Biochemist: The target is a ferredoxin family protein: MAKINKKFKLFIDEELCKGCNICVELCNLHVFDISPKINNKGYYIPVPERIEDCNGCQICELSCPELSLILEEIRL

The starting design is an antibody Fv: VH: QVQLVQSGAEVKKPGSSVKVSCKASGGSFRIQLLSWVRQAPGQGLEWMGSIFPIIDYINYAQKFQGRVTITADESTSTAYMELSSLRSEDTAVYYCARGSRGKSDHWGQGTLVTVSS VL: DIQMTQSPSSVSASVGDRVTITCRASQGIKRALNWYQQKPGKAPKLLIYAASRLQSGVPSRFSGSGSGTDFTLTISSLQPEDFATYYCQQSYSLSTFGQGTKVEIK

Predicted structure:
């Protein structure tokens, strides 16, 4: 019997994000990097480079003060 | 730069409770994971629970659910672990550990709790 | 809770030897695996996080590999200061330590 791995996708509203990096610091799965990507207001925003490692805990979504992250399970 | 200083050793009777403190200095207390890990004499490490103070997000190991309470006081940068209904098997060194990004890269000095009649 | 099983329980090796310690998870934990070193009477020290990432200040002779359920810590050339007990820790769901591997230097 094959095991089904849950998969996730993450939406970051780049225009709401102010680059506080709380989500980077709290992610136990190391999903995020800090990158040179700058939004229109000059903030460096995080990038979910390793979303395949996400466990779905939603801590990043719950902790964002700007409400700029949405974590969704991909159902196949 | 980051230091974790724990409260001193305690001797407790069975059935009582112990509350160990862990004062953090340096770094951002609110946004780091703070964990409690114990080690009985001659035994391995045992994770008890963790807190993210910024969202008051607390997890406990199933073994300790109902006996352990982990709290944090942001105004003093201090975390607490209280273990109730103590038994002799709870004799251990209790560590606090702190870090970000899923790692515990800073550890307190440990607090010996001895449970004996 | 996810169980973590380390092997061997102990190893005795000479300075310069390659030492390999394994850790197996009872279910998939992706790469949420850390390695710690602990010397007698001291707090644990982080060596490796996210399965393969070397912690700052840790010698490059330490390396980690694996994903899913099977993980390895390797010491490429054992040094006298590497006498210690080594623990893996999963952080995928809650947290769990392995039972430890004691490395003794002949």
């Amino acid at each position: 019997m094959a095991k089904i791995n849950k998969k996730f996708k993450l939406f970051i509203d780049e225009e709401l994000c102010k680059g506080c990096n709380i989500c980077v610091e709290l992610c136990n799965l190391h999903v995020f990097d800090i990158s040179p990507k700058i939004n229109n207001k000059g903030y460096y925003i995080p990038v979910p480079e390793r979303i395949e490692d996400c466990n779905g805990c939603q801590i990043c979504e719950l902790s964002c003060p700007e409400l700029s992250l949405i974590l969704e399970e991909i159902r196949l | 730069q980051v230091q974790l200083v724990q409260s001193g050793a305690e001797v407790k009777k069975p059935g009582s409770s112990v509350k160990v403190s862990c004062k953090a200095s340096g770094g951002s207390f609110r946004i780091q994971l703070l964990s409690w890990v114990r080690q009985a004499p001659g035994q391995g490490l045992e994770w008890m629970g963790s807190i993210f103070p910024i969202i008051d997000y607390i997890n406990y190991a199933q073994k300790f659910q109902g006996r352990v309470t982990i709290t944090a006081d942001e105004s003093t940068s201090t975390a607490y672990m209280e273990l109730s209904s103590l038994r002799s098997e709870d004799t251990a060194v209790y560590y606090c550990a702190r870090g970000s990004r899923g790692k515990s890269d800073h550890w307190g000095q440990g607090t010996l709790v001895t449970v004996s009649s | 809770d996810i169980q973590m099983t380390q092997s061997p329980s102990s190893v005795s090796a000479s300075v310069g030897d390659r030492v390999t310690i394994t850790c197996r998870a009872s279910q998939g934990i992706k790469r949420a695996l850390n390695w710690y070193q602990q010397k007698p009477g001291k707090a644990p020290k982080l060596l490796i996080y996210a399965a393969s990432r070397l912690q700052s200040g840790v010698p490059s002779r330490f390396s980690g590999s694996g994903s899913g359920t099977d993980f390895t810590l390797t010491i490429s050339s054992l040094q006298p200061e590497d006498f210690a007990t080594y623990y893996c820790q999963q952080s995928y769901s809650l947290s769990t330590f392995g039972q430890g591997t004691k490395v003794e230097i002949k």

How does it sit?

Structural biologist: All structures and binding outcomes here are computed, not measured. Numbering runs sequentially along each chain, with HC for heavy and LC for light. HC CDR-H2 covers the target's hydrophobic I22, L26 and I59, CDR-H3 meets its E25, and LC CDR-L1 faces its acidic E52 and D53.

Biochemist: The first candidate swaps HC I to L at position 54 and G to V at 102. I54 rests on target I22 and L26; G102 grazes C27 and N28. Better or worse binding?

Structural biologist: Far worse, by prediction. No reliable pose emerges. Valine may crowd the loop, but either swap could be responsible.

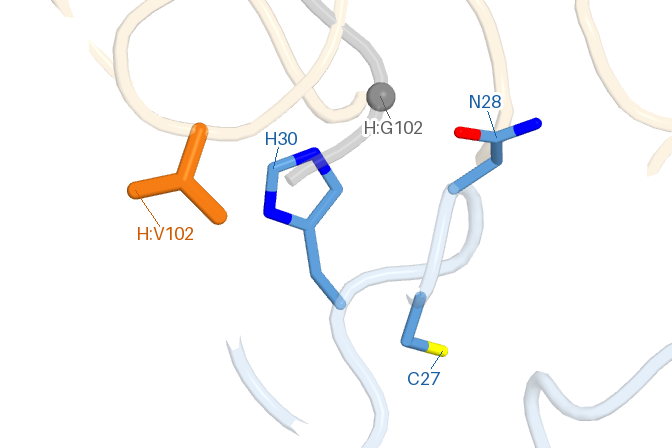
HC G to V at position 102, overlaid on the parent pose near target C27, N28 and H30, with the old residue gray, the new orange and the target blue. Dashes in these pictures mark polar contacts in a single prediction; some don't hold up in repeat predictions, and the text doesn't count them.

Biochemist: Is HC Y to R at position 57, with G to M at 102, an improvement? Y57 lies against target I59.

Structural biologist: No, a large predicted step backward. The pose is again uncertain, and losing G102 is the common thread.

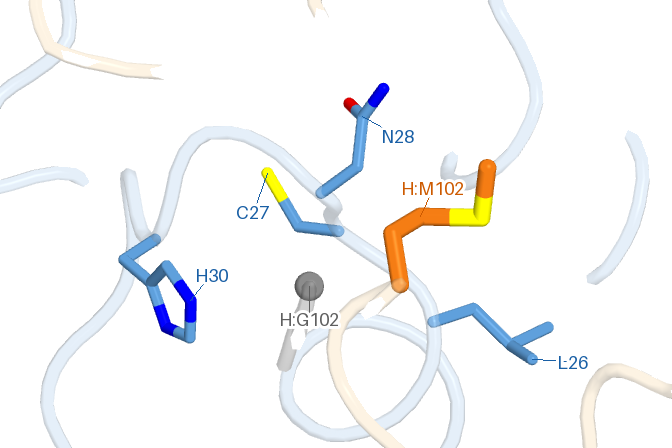
HC G to M at position 102, near target L26, C27, N28 and H30.

Biochemist: Would I regret ordering HC S to L at position 100 with R to F at 101? S100 hydrogen-bonds to target E25. R101 contacts V24, E25, H30 and F32 and salt-bridges D33.

Structural biologist: Probably; predicted binding gets much worse. There's no dependable pose, but neither new side chain could supply those polar bonds.

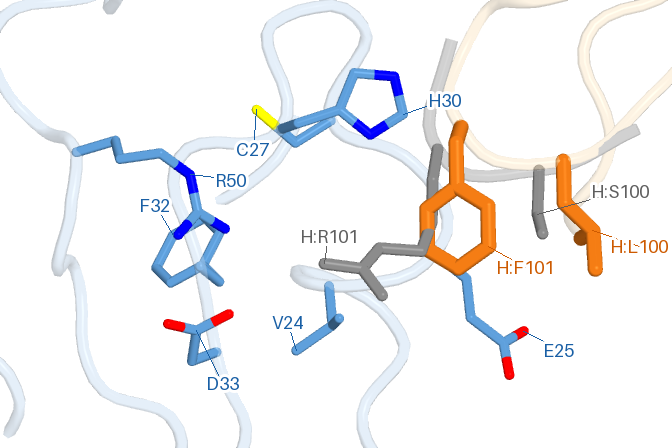
HC S to L at position 100 and R to F at 101, near target E25, H30 and D33.

Biochemist: How do HC Y to H at position 57 and LC Y to W at 92 alter recognition? Y57 touches target I59; Y92 touches L29 and N55, bonding to N55 through its own backbone.

Structural biologist: Predicted recognition is about unchanged, so the parent sequence stays. Both rings keep those contacts, and W92 adds target C54, suggesting some latitude at both sites.

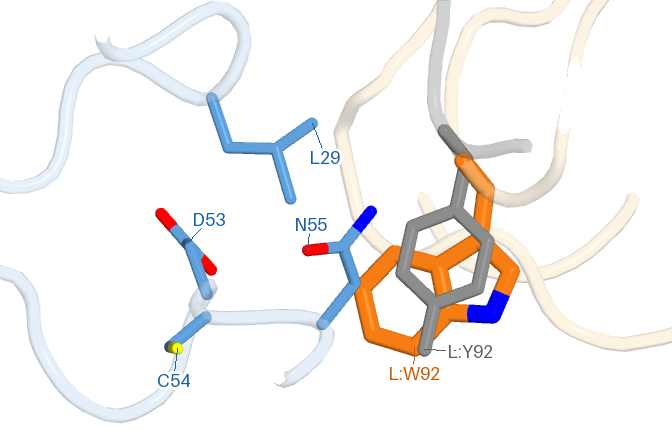
LC Y to W at position 92, beside target L29, C54 and N55.

Biochemist: Take HC S to T at position 28 and LC K to S at 30. S28 has no steady contact; K30 touches target D53 and hydrogen-bonds to the E52 and C54 backbone. Better or worse?

Structural biologist: Worse, in the prediction. T28 stays clear of the target. S30 bonds to D53 but loses both backbone bonds, perhaps for lack of reach, and LC R31 loses its E52 salt bridge.

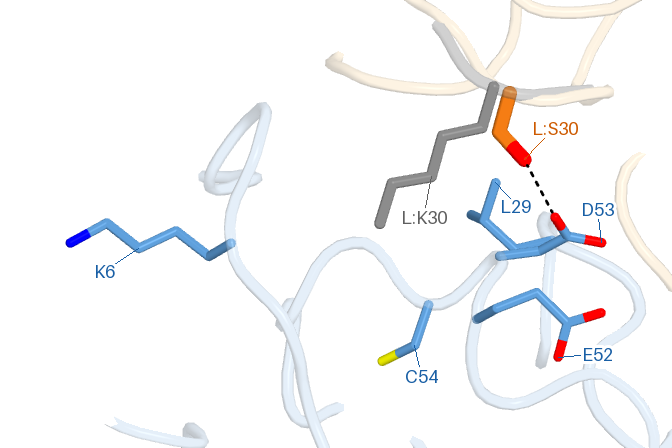
LC K to S at position 30, near target E52, D53 and C54.

Biochemist: Do HC S to R at position 100 and G to T at 102 improve things? They replace the residues beside target E25 and N28.

Structural biologist: No, predicted binding falls sharply. No trustworthy pose forms. Arginine should suit a glutamate, so I suspect the lost glycine.

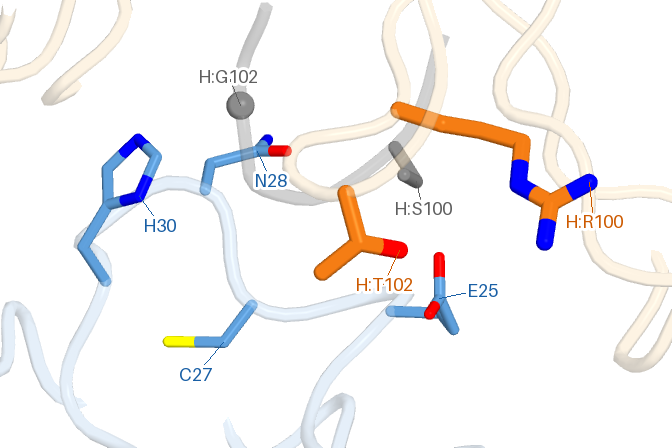
HC S to R at position 100 and G to T at 102, overlaid on the parent pose near target E25, C27 and N28.

Biochemist: Would I regret HC F to L at position 52 with S to T at 100? F52 spans target L26 and I59; S100 bonds to E25.

Structural biologist: Not really; expected binding is about level, and the parent sequence stands. L52 keeps only L26, while threonine's hydroxyl preserves the E25 bond.

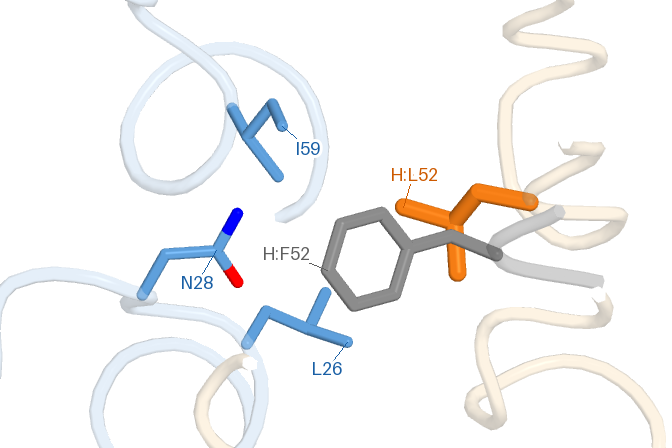
HC F to L at position 52, near target L26, N28 and I59.

Biochemist: What happens to recognition with HC S to Y at position 100 and G to R at 102, again by target E25 and N28?

Structural biologist: It's predicted to worsen greatly. No convincing pose remains; two bulky newcomers may overfill this loop.

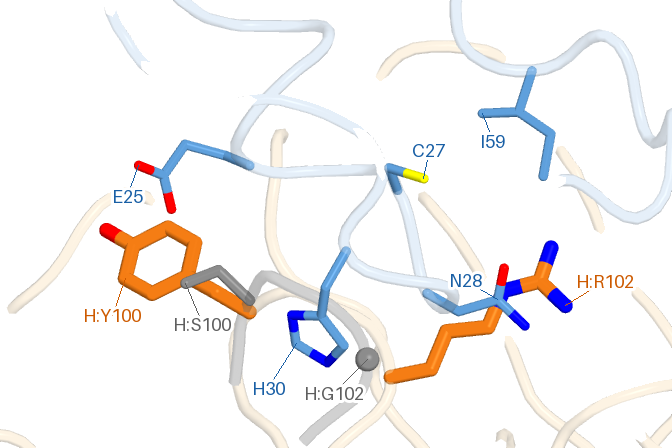
HC S to Y at position 100 and G to R at 102, near target E25, C27 and N28.

Biochemist: Better or worse with HC S to L at position 100 and LC Y to R at 92? The originals contact target E25, and L29 and N55, respectively.

Structural biologist: Far worse, as computed. The pose is unresolved. Both L100 candidates fare badly, possibly because leucine leaves E25 without a polar partner.

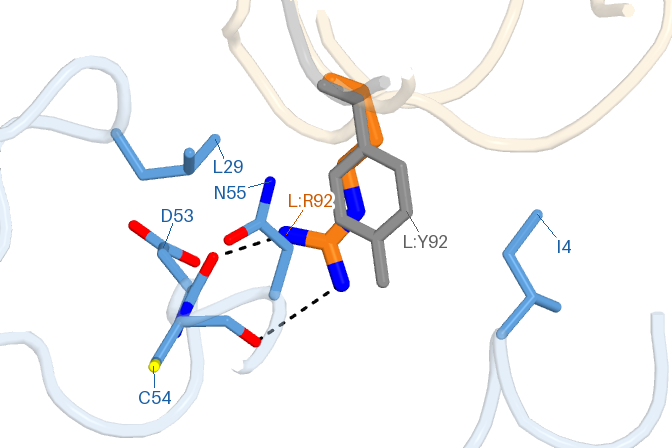
LC Y to R at position 92, near target L29, C54 and N55.

Biochemist: Are HC I to V at position 31 and L to I at 33 an improvement? I31 leans on target E25; L33 just brushes N28.

Structural biologist: Yes, a predicted improvement, and this becomes the parent sequence. V31 keeps E25 and adds I22, while I33 meets L26. Fuller coverage of that hydrophobic helix face plausibly outweighs LC R31 losing its E52 salt bridge.

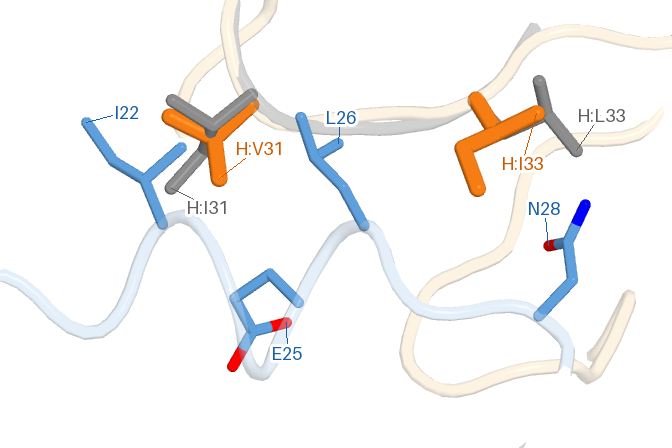
HC I to V at position 31 and L to I at 33, by target I22, E25 and L26.

Biochemist: Would I regret HC S to R at position 100 with LC K to N at 30? S100 bonds to target E25; K30 touches D53 and now bonds to the K6, E52 and C54 backbone.

Structural biologist: No, predicted binding improves, and both swaps carry forward. R100 salt-bridges E25, and N30 hydrogen-bonds to N5 and the D53 backbone. Either could help. The earlier R100 setback now points more toward T102, though the parent sequence differs too.

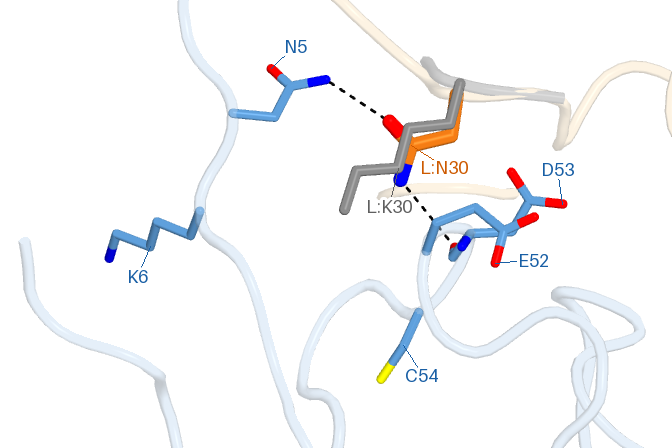
LC K to N at position 30, near target N5, E52 and D53.

Biochemist: How do HC F to V at position 52 and LC Y to N at 92 affect recognition? Here F52 touches target I59, and Y92 touches and bonds to N55.

Structural biologist: It's essentially unchanged in the model, so neither is kept. V52 contacts L26 instead. N92 retains the backbone bond to N55, suggesting the ring is dispensable.

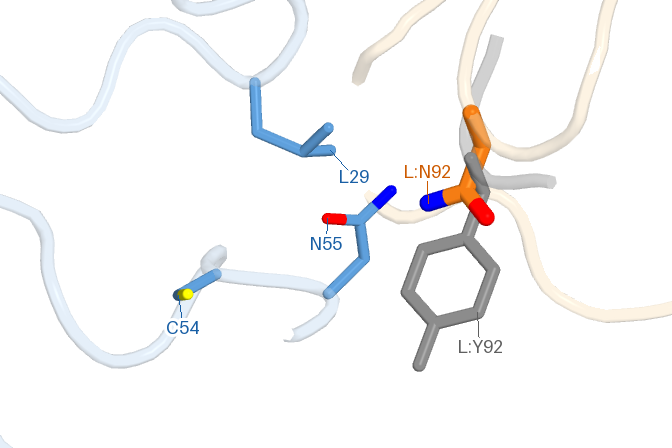
LC Y to N at position 92, near target L29, C54 and N55.

Biochemist: Consider HC R to N at position 101 and LC Y to R at 92. R101 lies on target V24 and E25, with backbone bonds to E25 and H30; Y92 holds N55. Better or worse?

Structural biologist: Predicted to be worse. N101 keeps the backbone bonds and adds a bond to H30, but loses the packing. R92 gains bonds to the target's I4, D53 and C54 backbone, while LC N30 loses N5. Those losses may outweigh the new bonds.

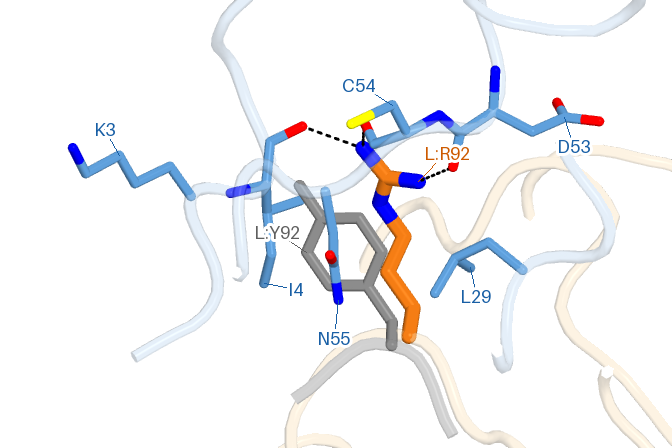
LC Y to R at position 92, near target I4, D53, C54 and N55.

Biochemist: Is HC Y to R at position 57, with LC S to L at 91, an improvement? Y57 sits on target I59; S91 scarcely reaches N28 and L29.

Structural biologist: Yes, by prediction, giving a new parent sequence. R57 still contacts I59, presumably through its aliphatic stem, and L91 settles against N28, perhaps filling a gap. The credit can't be divided, but M102 now looks the likelier culprit in the earlier R57 candidate.

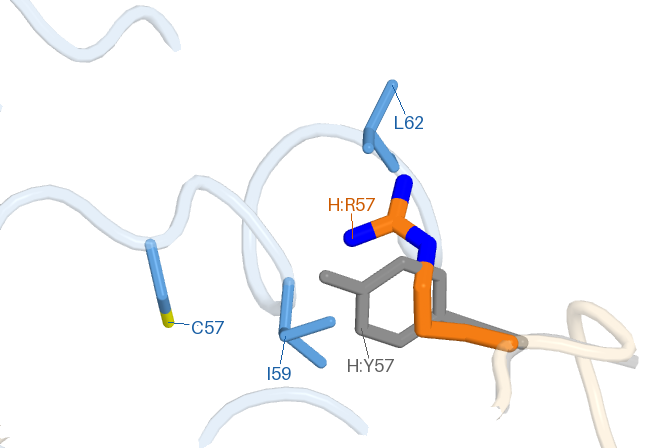
HC Y to R at position 57, near target C57, I59 and L62.

Biochemist: Would I regret LC G to T at position 28 and A to L at 50? G28's backbone bonds to target N5; A50 touches H30.

Structural biologist: Probably; expected binding drops steeply, so both are discarded. Those contacts persist, but LC N30 loses target D53 and LC R53 loses H30. Extra bulk may displace the neighbours, though the contacts don't fully explain so large a drop.

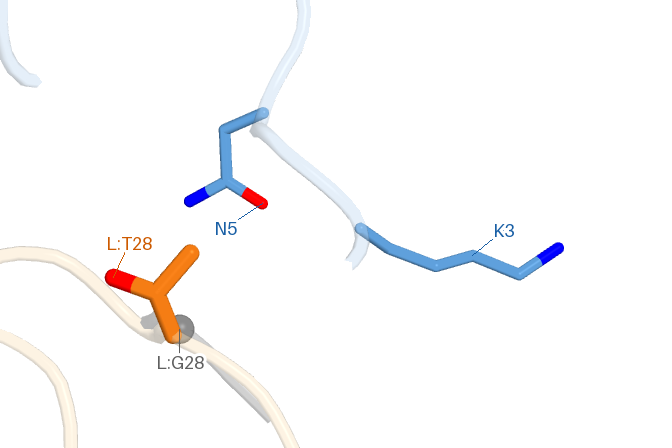
LC G to T at position 28, near target K3 and N5.

Biochemist: Which design comes out best?

Structural biologist: The one with HC V31, I33, R57 and R100 and LC N30 and L91. It has a confidently modelled interface and is predicted to bind far better than the start: VH: QVQLVQSGAEVKKPGSSVKVSCKASGGSFRVQILSWVRQAPGQGLEWMGSIFPIIDRINYAQKFQGRVTITADESTSTAYMELSSLRSEDTAVYYCARGRRGKSDHWGQGTLVTVSS VL: DIQMTQSPSSVSASVGDRVTITCRASQGINRALNWYQQKPGKAPKLLIYAASRLQSGVPSRFSGSGSGTDFTLTISSLQPEDFATYYCQQLYSLSTFGQGTKVEIK

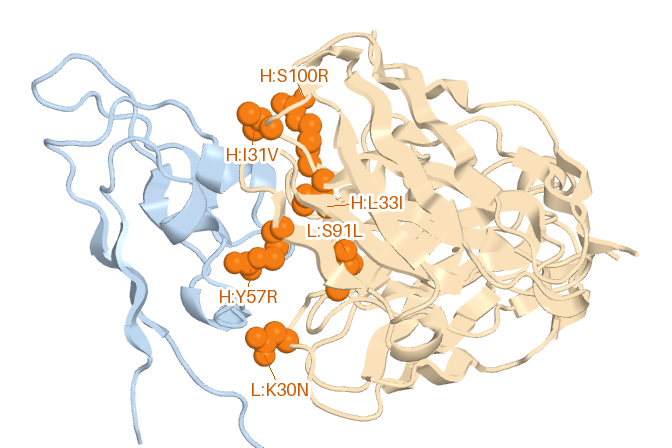
The final complex, target pale blue and binder pale orange, with changed side chains as orange spheres.

Biochemist: So what does this target want?

Structural biologist: The predictions favor hydrophobic side chains at HC 31, 33, 52, 54 and 55 over the target's I22, L26, I59, L62 and S63. Target E25 suits a polar partner at HC 100, arginine in the best design, with R101 packed alongside and G102 bonding backbone to backbone with target C27. On the LC side, they favor N30 and R31 around target N5, E52 and D53, and L91 against N28. HC 52 and 57 and LC 92 tolerate some variety.

They argue against replacing HC G102 or R101, putting leucine or tyrosine at HC 100, shortening LC 30 to serine, or enlarging LC G28 and A50 together. Every swap comes paired, so each single-position preference remains an inference.